Side-chain variation in a minibinder against a DUF2835 protein

The surface covered by the binder on its target, a DUF2835 domain-containing protein from Vibrionales, comprised a strand open to backbone pairing, neighbouring hydrophobic side chains and part of a helix. All structures and binding outcomes described here were computed, and none was measured.

Target sequence: MKAYTFSMHISYQQFLRHYSGAASNVLVMTDNGLRLQLPASRLRPFLSQLGIRGRFRVTVSESNKLQAIEQIM

Starting binder, 79 residues: SEEEDAEPGENGVRIVALSDATDAQLARMEAILRRYERYLRNGGSGMTFTPSEMRIVNMLVGARRLFLRHVRRRRAARQ

Structure prediction before any mutation:
């Protein structure tokens, strides 16, 4: 199991414009300089009218399956 | 193409190190970020961004300082 942290600041309108499709992916940069491509649907629970704003921990299996996303700030 | 054309699947994650980006890719990312910052300073008018460009913007806005530090280090190492 591997864990990564990243920050995200996306407005509500930007999220709807670019990440509303069922197959959409979001690209994030981790604190240690990795580019992660994640299913956008897995971030939708964190979306409010203010968009997505915060710091997150993502846990990934050794087979690169997304296990968990948690907001940590 | 910069967007890593292979889709990872429903719960798949694709991981690519920033250190694997070429100088051309980093320059493109920086140019896109700087253009987006000008767009914001201009009140959000006068420019449009492709979906590919907005994915890069959304990534870099969350990691601006880390990204620009990496770009500066890469340039210093090349001189």
């Amino acid at each position: 199991m591997k864990a990564y942290t990243f920050s995200m600041h996306i407005s509500y309108q930007q999220f709807l414009r670019h990440y509303s499709g069922a197959a959409s992916n979001v690209l994030v940069m981790t604190d240690n300089g990795l580019r992660l491509q994640l299913p956008a649907s897995r971030l939708r629970p964190f979306l409010s009218q203010l968009g997505i704003r915060g710091r997150f921990r993502v846990t990934v299996s050794e087979s690169n399956k997304l296990q968990a996303i948690e907001q940590i700030m | 193409s910069e967007e890593e054309d292979a889709e990872p699947g429903e719960n798949g994650v694709r991981i690519v190190a920033l250190s694997d980006a070429t100088d051309a890719q980093l320059a493109r990312m920086e140019a896109i970020l700087r253009r987006y910052e000008r767009y914001l300073r201009n009140g959000g008018s006068g420019m449009t961004f492709t979906p590919s460009e907005m994915r890069i913007v959304n990534m870099l806005v969350g990691a601006r300082r880390l990204f620009l530090r990496h770009v500066r280090r890469r340039r210093a190492a090349r001189q």

Binder Arg14 and Val16 paired with the backbone of target Gln37 and Arg35, flanked by hydrophobic contacts from binder Val13, Ile15 and Leu18. The binder's second helix set Met54 and Asn58 against target His18 and Tyr19, and Met59, Ala63 and Leu66 against target Met29. Each trial modified the baseline, meaning the best design so far, and was compared with it.

1. Mutating valine 61 to isoleucine and phenylalanine 67 to asparagine was predicted to impair binding severely. Binder Val61 had made no steady target contact, and Phe67 had only grazed target Met29. The variant could not be placed reliably, and those sparse contacts did not explain why.

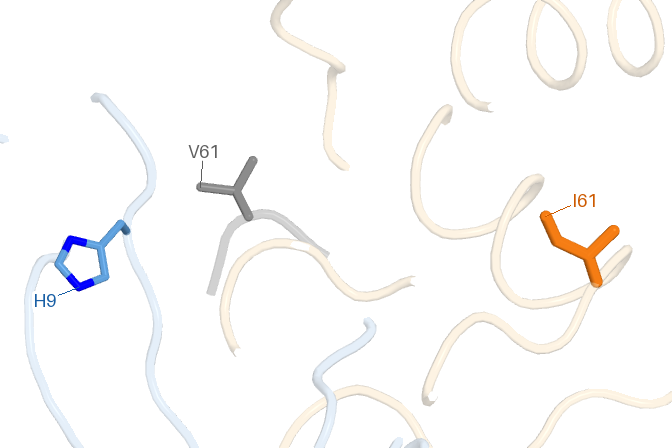
Valine 61 to isoleucine, overlaid on the baseline pose near target His9, with the old side chain gray, the new one orange and the target's residues blue. Throughout, dashed lines are the polar contacts of just the one model drawn; some don't hold up in repeat predictions, and the text doesn't count them.

2. Glutamate 3 to aspartate, glutamate 10 to valine, methionine 54 to alanine and alanine 63 to leucine were together predicted to diminish binding greatly. No dependable complex emerged. Shortening binder Met54 may have removed packing against target His18, while leucine may have crowded target Met29, but neither effect was isolated.

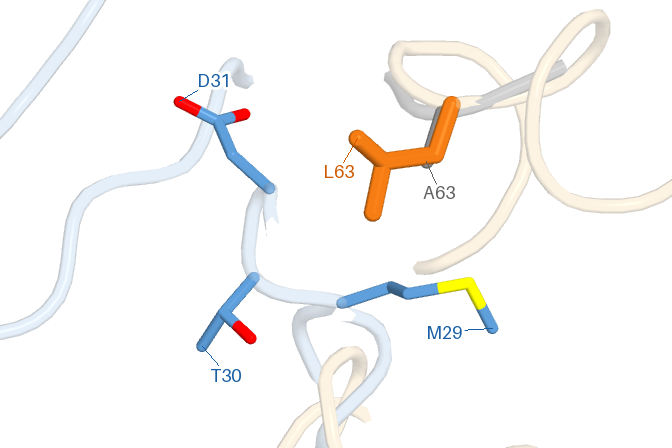
Alanine 63 to leucine, overlaid on the baseline pose beside target Met29, Thr30 and Asp31.

3. Changing alanine 6 to glycine and valine 61 to proline was predicted to impair binding sharply. Neither original residue had much contact with the target, yet the binding mode became uncertain. Proline lacks a backbone amide hydrogen and may have disrupted the binder's second helix.

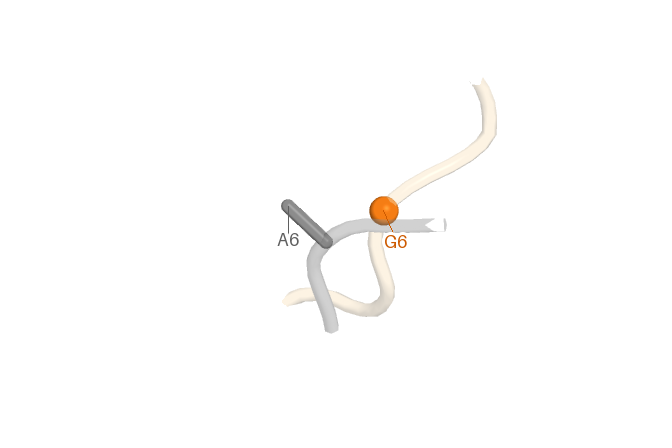
Alanine 6 to glycine, with no target residue near enough to draw.

4. The combination of glutamate 4 to glutamine, glycine 12 to isoleucine, valine 13 to isoleucine and phenylalanine 67 to proline was predicted to diminish binding markedly. Binder Val13 had nestled among target Leu38, Val60 and Leu66. Extra bulk in this loop, or proline in the helix, could explain why no reliable arrangement was found.

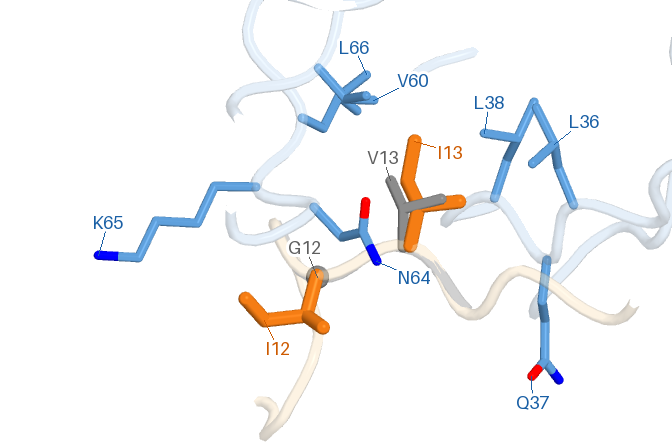
Valine 13 and glycine 12, each to isoleucine, near target Leu38, Val60, Asn64 and Leu66.

5. Arginine 55 to aspartate was predicted to boost binding greatly. The arginine had only brushed target Tyr19, Asn25 and Leu27, whereas aspartate formed a hydrogen bond with Tyr19. A carboxylate is a good acceptor for a tyrosine hydroxyl, and this bond apparently outweighed the lost packing of binder Pro8 against target Asn25. The variant became the baseline.

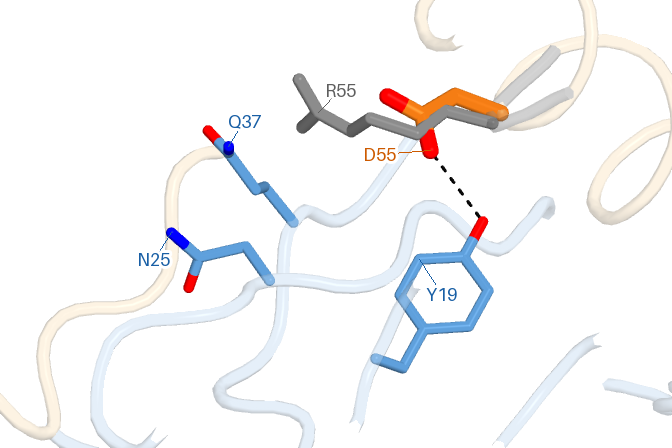
Arginine 55 to aspartate beside target Tyr19, Asn25 and Gln37.

6. Together, glycine 12 to tryptophan, isoleucine 15 to tryptophan, aspartate 55 to isoleucine and glycine 62 to histidine were predicted to impair binding severely. The complex could not be modelled with confidence. Isoleucine could not keep the hydrogen bond to target Tyr19, and tryptophan may have been too large where binder Ile15 had met target Leu34 and Leu36.

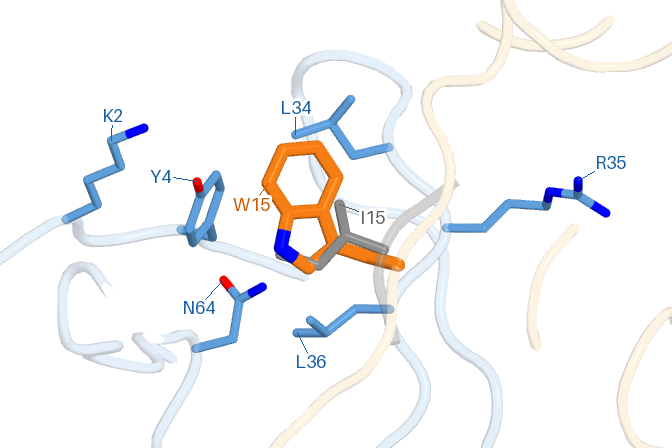
Isoleucine 15 to tryptophan among target Tyr4, Leu34 and Leu36.

7. Arginine 14 to lysine, valine 16 to tyrosine, aspartate 55 to arginine and asparagine 58 to phenylalanine left predicted binding essentially unchanged. The strand pairing, which uses backbone atoms, survived. Binder positions 55 and 58 exchanged hydrogen bonds to target Tyr19 for packing against it, and Phe58 also lay against target Ile10, Gln14 and His18. This broader contact may have offset the lost bonds. The baseline was retained.

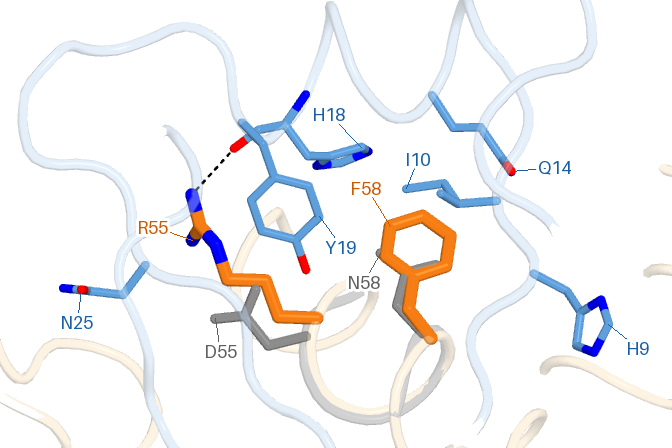
Asparagine 58 to phenylalanine and aspartate 55 to arginine, with target Ile10, Gln14, His18 and Tyr19.

8. Methionine 54 to threonine, paired with methionine 59 to tyrosine, was predicted to diminish binding sharply. In the baseline, binder Met54 rested on target Gln14, and Met59 fitted among target Leu27, Val28, Met29 and Arg35. A rigid ring may not have suited the space filled by flexible Met59, although the variant gave no trustworthy pose and either mutation could have been responsible.

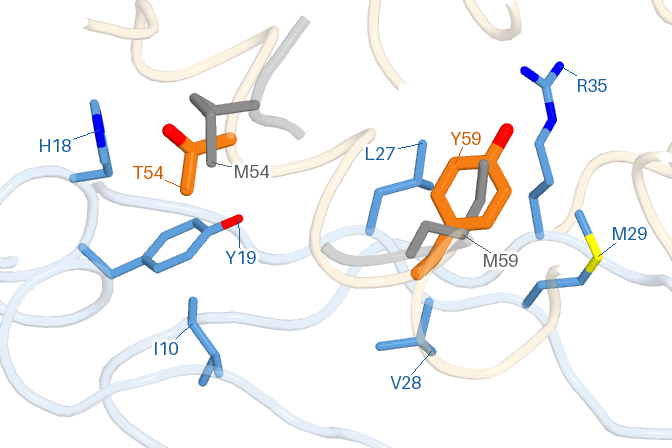
Methionine 59 to tyrosine and methionine 54 to threonine, near target His18, Leu27, Val28, Met29 and Arg35.

9. Mutating glutamate 7 to proline and glycine 62 to threonine was predicted to improve binding. Where glycine had scarcely reached target Ser7, threonine hydrogen-bonded to its backbone and packed against Ser7, Met8 and His9. Binder position 7 lost contact with target Lys65, as did binder Phe67 with target Met29. Threonine seemed the likelier contributor, though proline may have stiffened the loop. Both were carried forward.

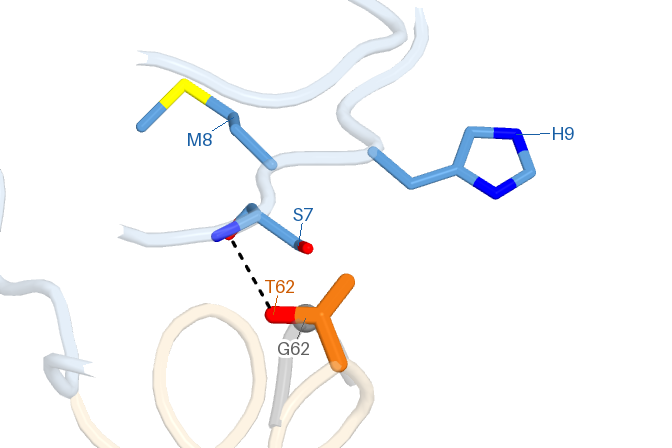
Glycine 62 to threonine alongside target Ser7, Met8 and His9.

10. Proline 8 to valine with isoleucine 56 to threonine was predicted to impair binding. Binder Val8 gained a backbone hydrogen bond to target Asn25 and packing against Gln37, Leu38 and Pro39, while position 56 made no steady contact in either form. However, binder Val13 lost its packing with target Leu66, and binder Ala17 its backbone hydrogen bond to target Arg35, perhaps outweighing those gains.

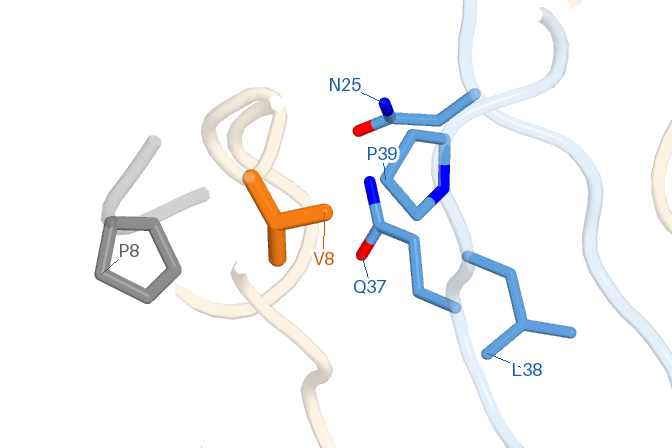
Proline 8 to valine, with the old binder overlaid on the new pose near target Asn25, Gln37, Leu38 and Pro39.

11. On its own, aspartate 55 to arginine was predicted to diminish binding greatly. The hydrogen bond to target Tyr19 disappeared, and arginine found no steady partner. Binder Ala17 and Leu66 also lost contacts with target Arg35 and Asp31, respectively. This mirrored trial 5 and supported the value of engaging Tyr19.

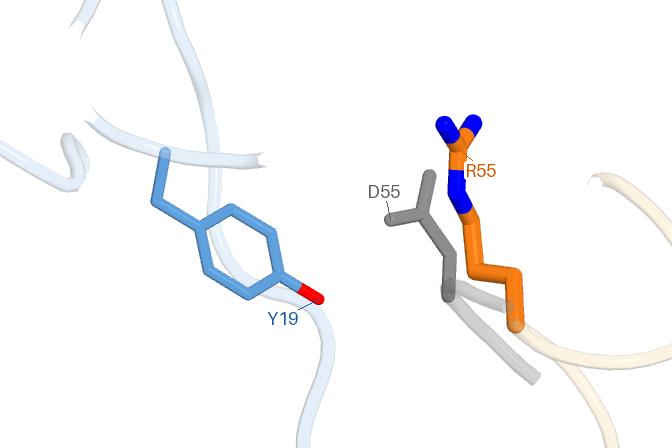
Aspartate 55 to arginine next to target Tyr19.

12. Changing valine 16 to asparagine and aspartate 55 to leucine was predicted to impair binding markedly. Binder Asn16 kept the backbone pairing with target Arg35 but not valine's packing, and Leu55 merely skimmed target Tyr19. Binder Val13, Asn58 and Thr62 lost contacts too, suggesting a general loosening.

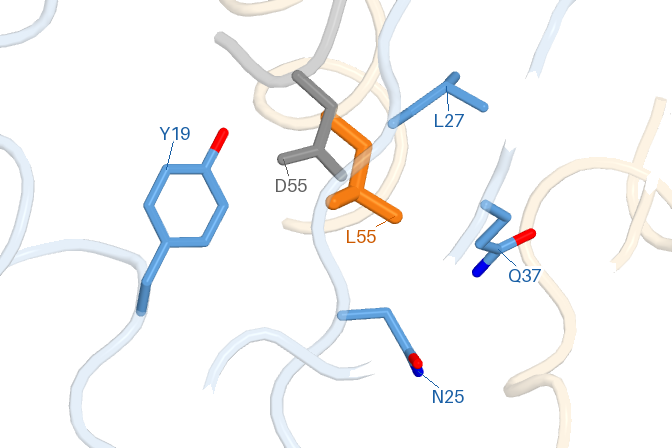
Aspartate 55 to leucine near target Tyr19, Asn25 and Leu27.

13. Valine 13 to alanine, valine 16 to isoleucine, leucine 18 to glycine and leucine 60 to lysine were jointly predicted to diminish binding severely. No credible placement remained. Trimming binder Val13 and Leu18 plausibly removed hydrophobic anchors at both ends of the strand, against target Leu38, Val60 and Leu66 at one and Met29 at the other, though the remaining mutations may have contributed.

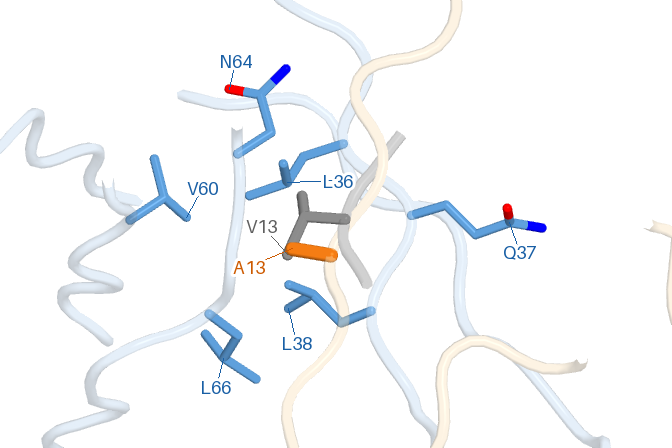
Valine 13 to alanine among target Leu38, Val60, Asn64 and Leu66.

14. Glutamate 3 to glycine plus asparagine 58 to aspartate was predicted to diminish binding. Binder position 3 had no steady contact before or after, and Asp58 preserved the hydrogen bonds to target Gln14 and Tyr19 while adding packing against Tyr19. The contacts did not explain the decline, although partly burying a charge might have carried a cost.

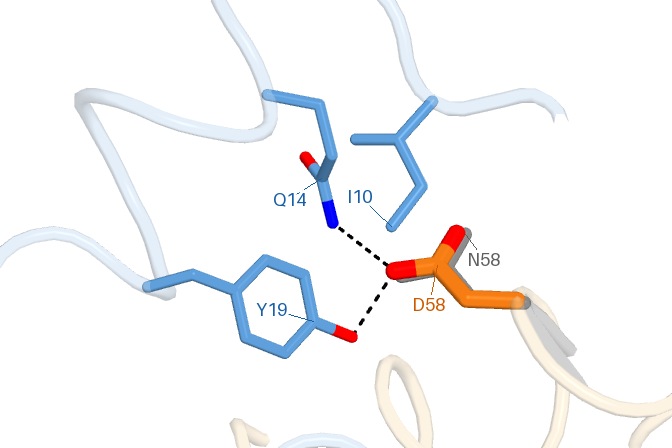
Asparagine 58 to aspartate with target Ile10, Gln14 and Tyr19.

15. The single mutation isoleucine 56 to threonine was predicted to impair binding greatly. Neither side chain steadily touched the target, but binder Ala17 lost its hydrogen bond to target Arg35, suggesting an indirect effect through the binder's own packing. The milder decline in trial 10 implied that Val8 had partly compensated.

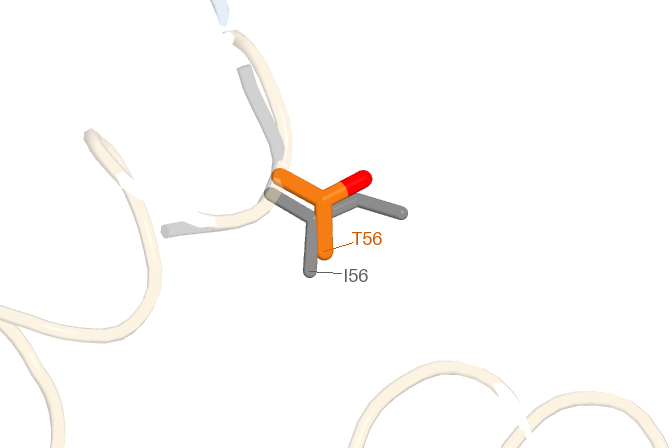
Isoleucine 56 to threonine, with no target residue close enough to show.

16. Proline 8 to valine, aspartate 55 to arginine, isoleucine 56 to threonine and valine 57 to glycine were together predicted to boost binding. Binder Val8 engaged target Asn25, Gln37, Leu38 and Pro39. Nearby, binder Glu4 and Ala6 gained backbone hydrogen bonds to target Gln37 and Asn25, and binder Pro7 met target Ala23. In the helix, Arg55 now packed against target Tyr19, Thr56 grazed target Leu27, and Gly57 made no steady contact. The better-seated loop may have outweighed contacts lost by binder Val13, Ala17 and Asn58. Since Arg55 and Thr56 had each been unfavorable alone, their effects appeared to depend on context. All four mutations were kept.

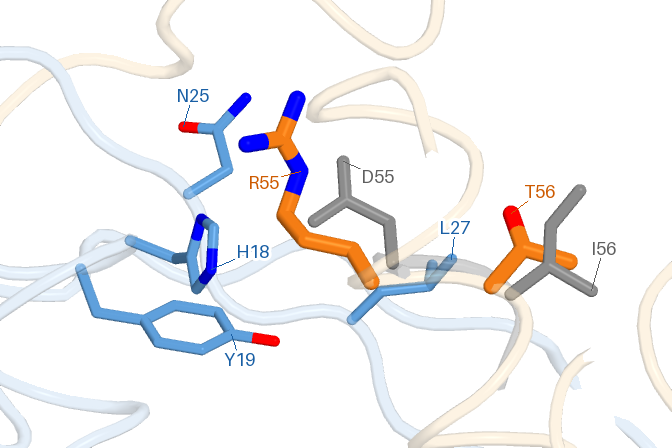
Aspartate 55 to arginine and isoleucine 56 to threonine, near target His18, Tyr19, Asn25 and Leu27.

The variant from trial 16 ranked best overall, with a confidently modelled interface and far better predicted binding than the start. It differed from the start by Pro7, Val8, Thr56, Gly57 and Thr62, position 55 having returned to arginine.

Final sequence: SEEEDAPVGENGVRIVALSDATDAQLARMEAILRRYERYLRNGGSGMTFTPSEMRTGNMLVTARRLFLRHVRRRRAARQ

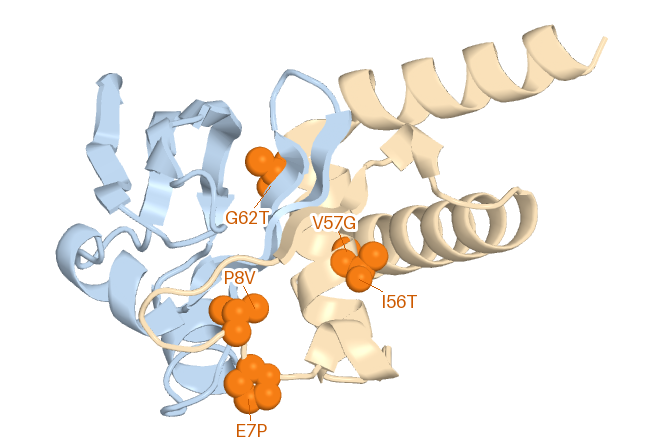
The final complex, with the target pale blue, the binder pale orange and side chains that differ from the start as orange spheres.

The predictions favored a binder whose positions 14 and 16 paired with the backbone of target Gln37 and Arg35, flanked by moderately sized hydrophobic residues at 13, 15 and 18. In the helix, they favored flexible Met59, small Ala63 and Leu66 around target Met29, a neutral residue at 58, and a side chain at 55 that engaged target Tyr19, whether aspartate by hydrogen bonding or, in suitable combinations, arginine by packing. Threonine at 62 and valine at 8, each accepted alongside other mutations, extended the interface at target Ser7 and Asn25. The predictions disfavored combinations that put proline in the helix, trimmed the hydrophobic anchors or added bulk at 12, 15 or 59, as well as threonine at 56 without compensating changes.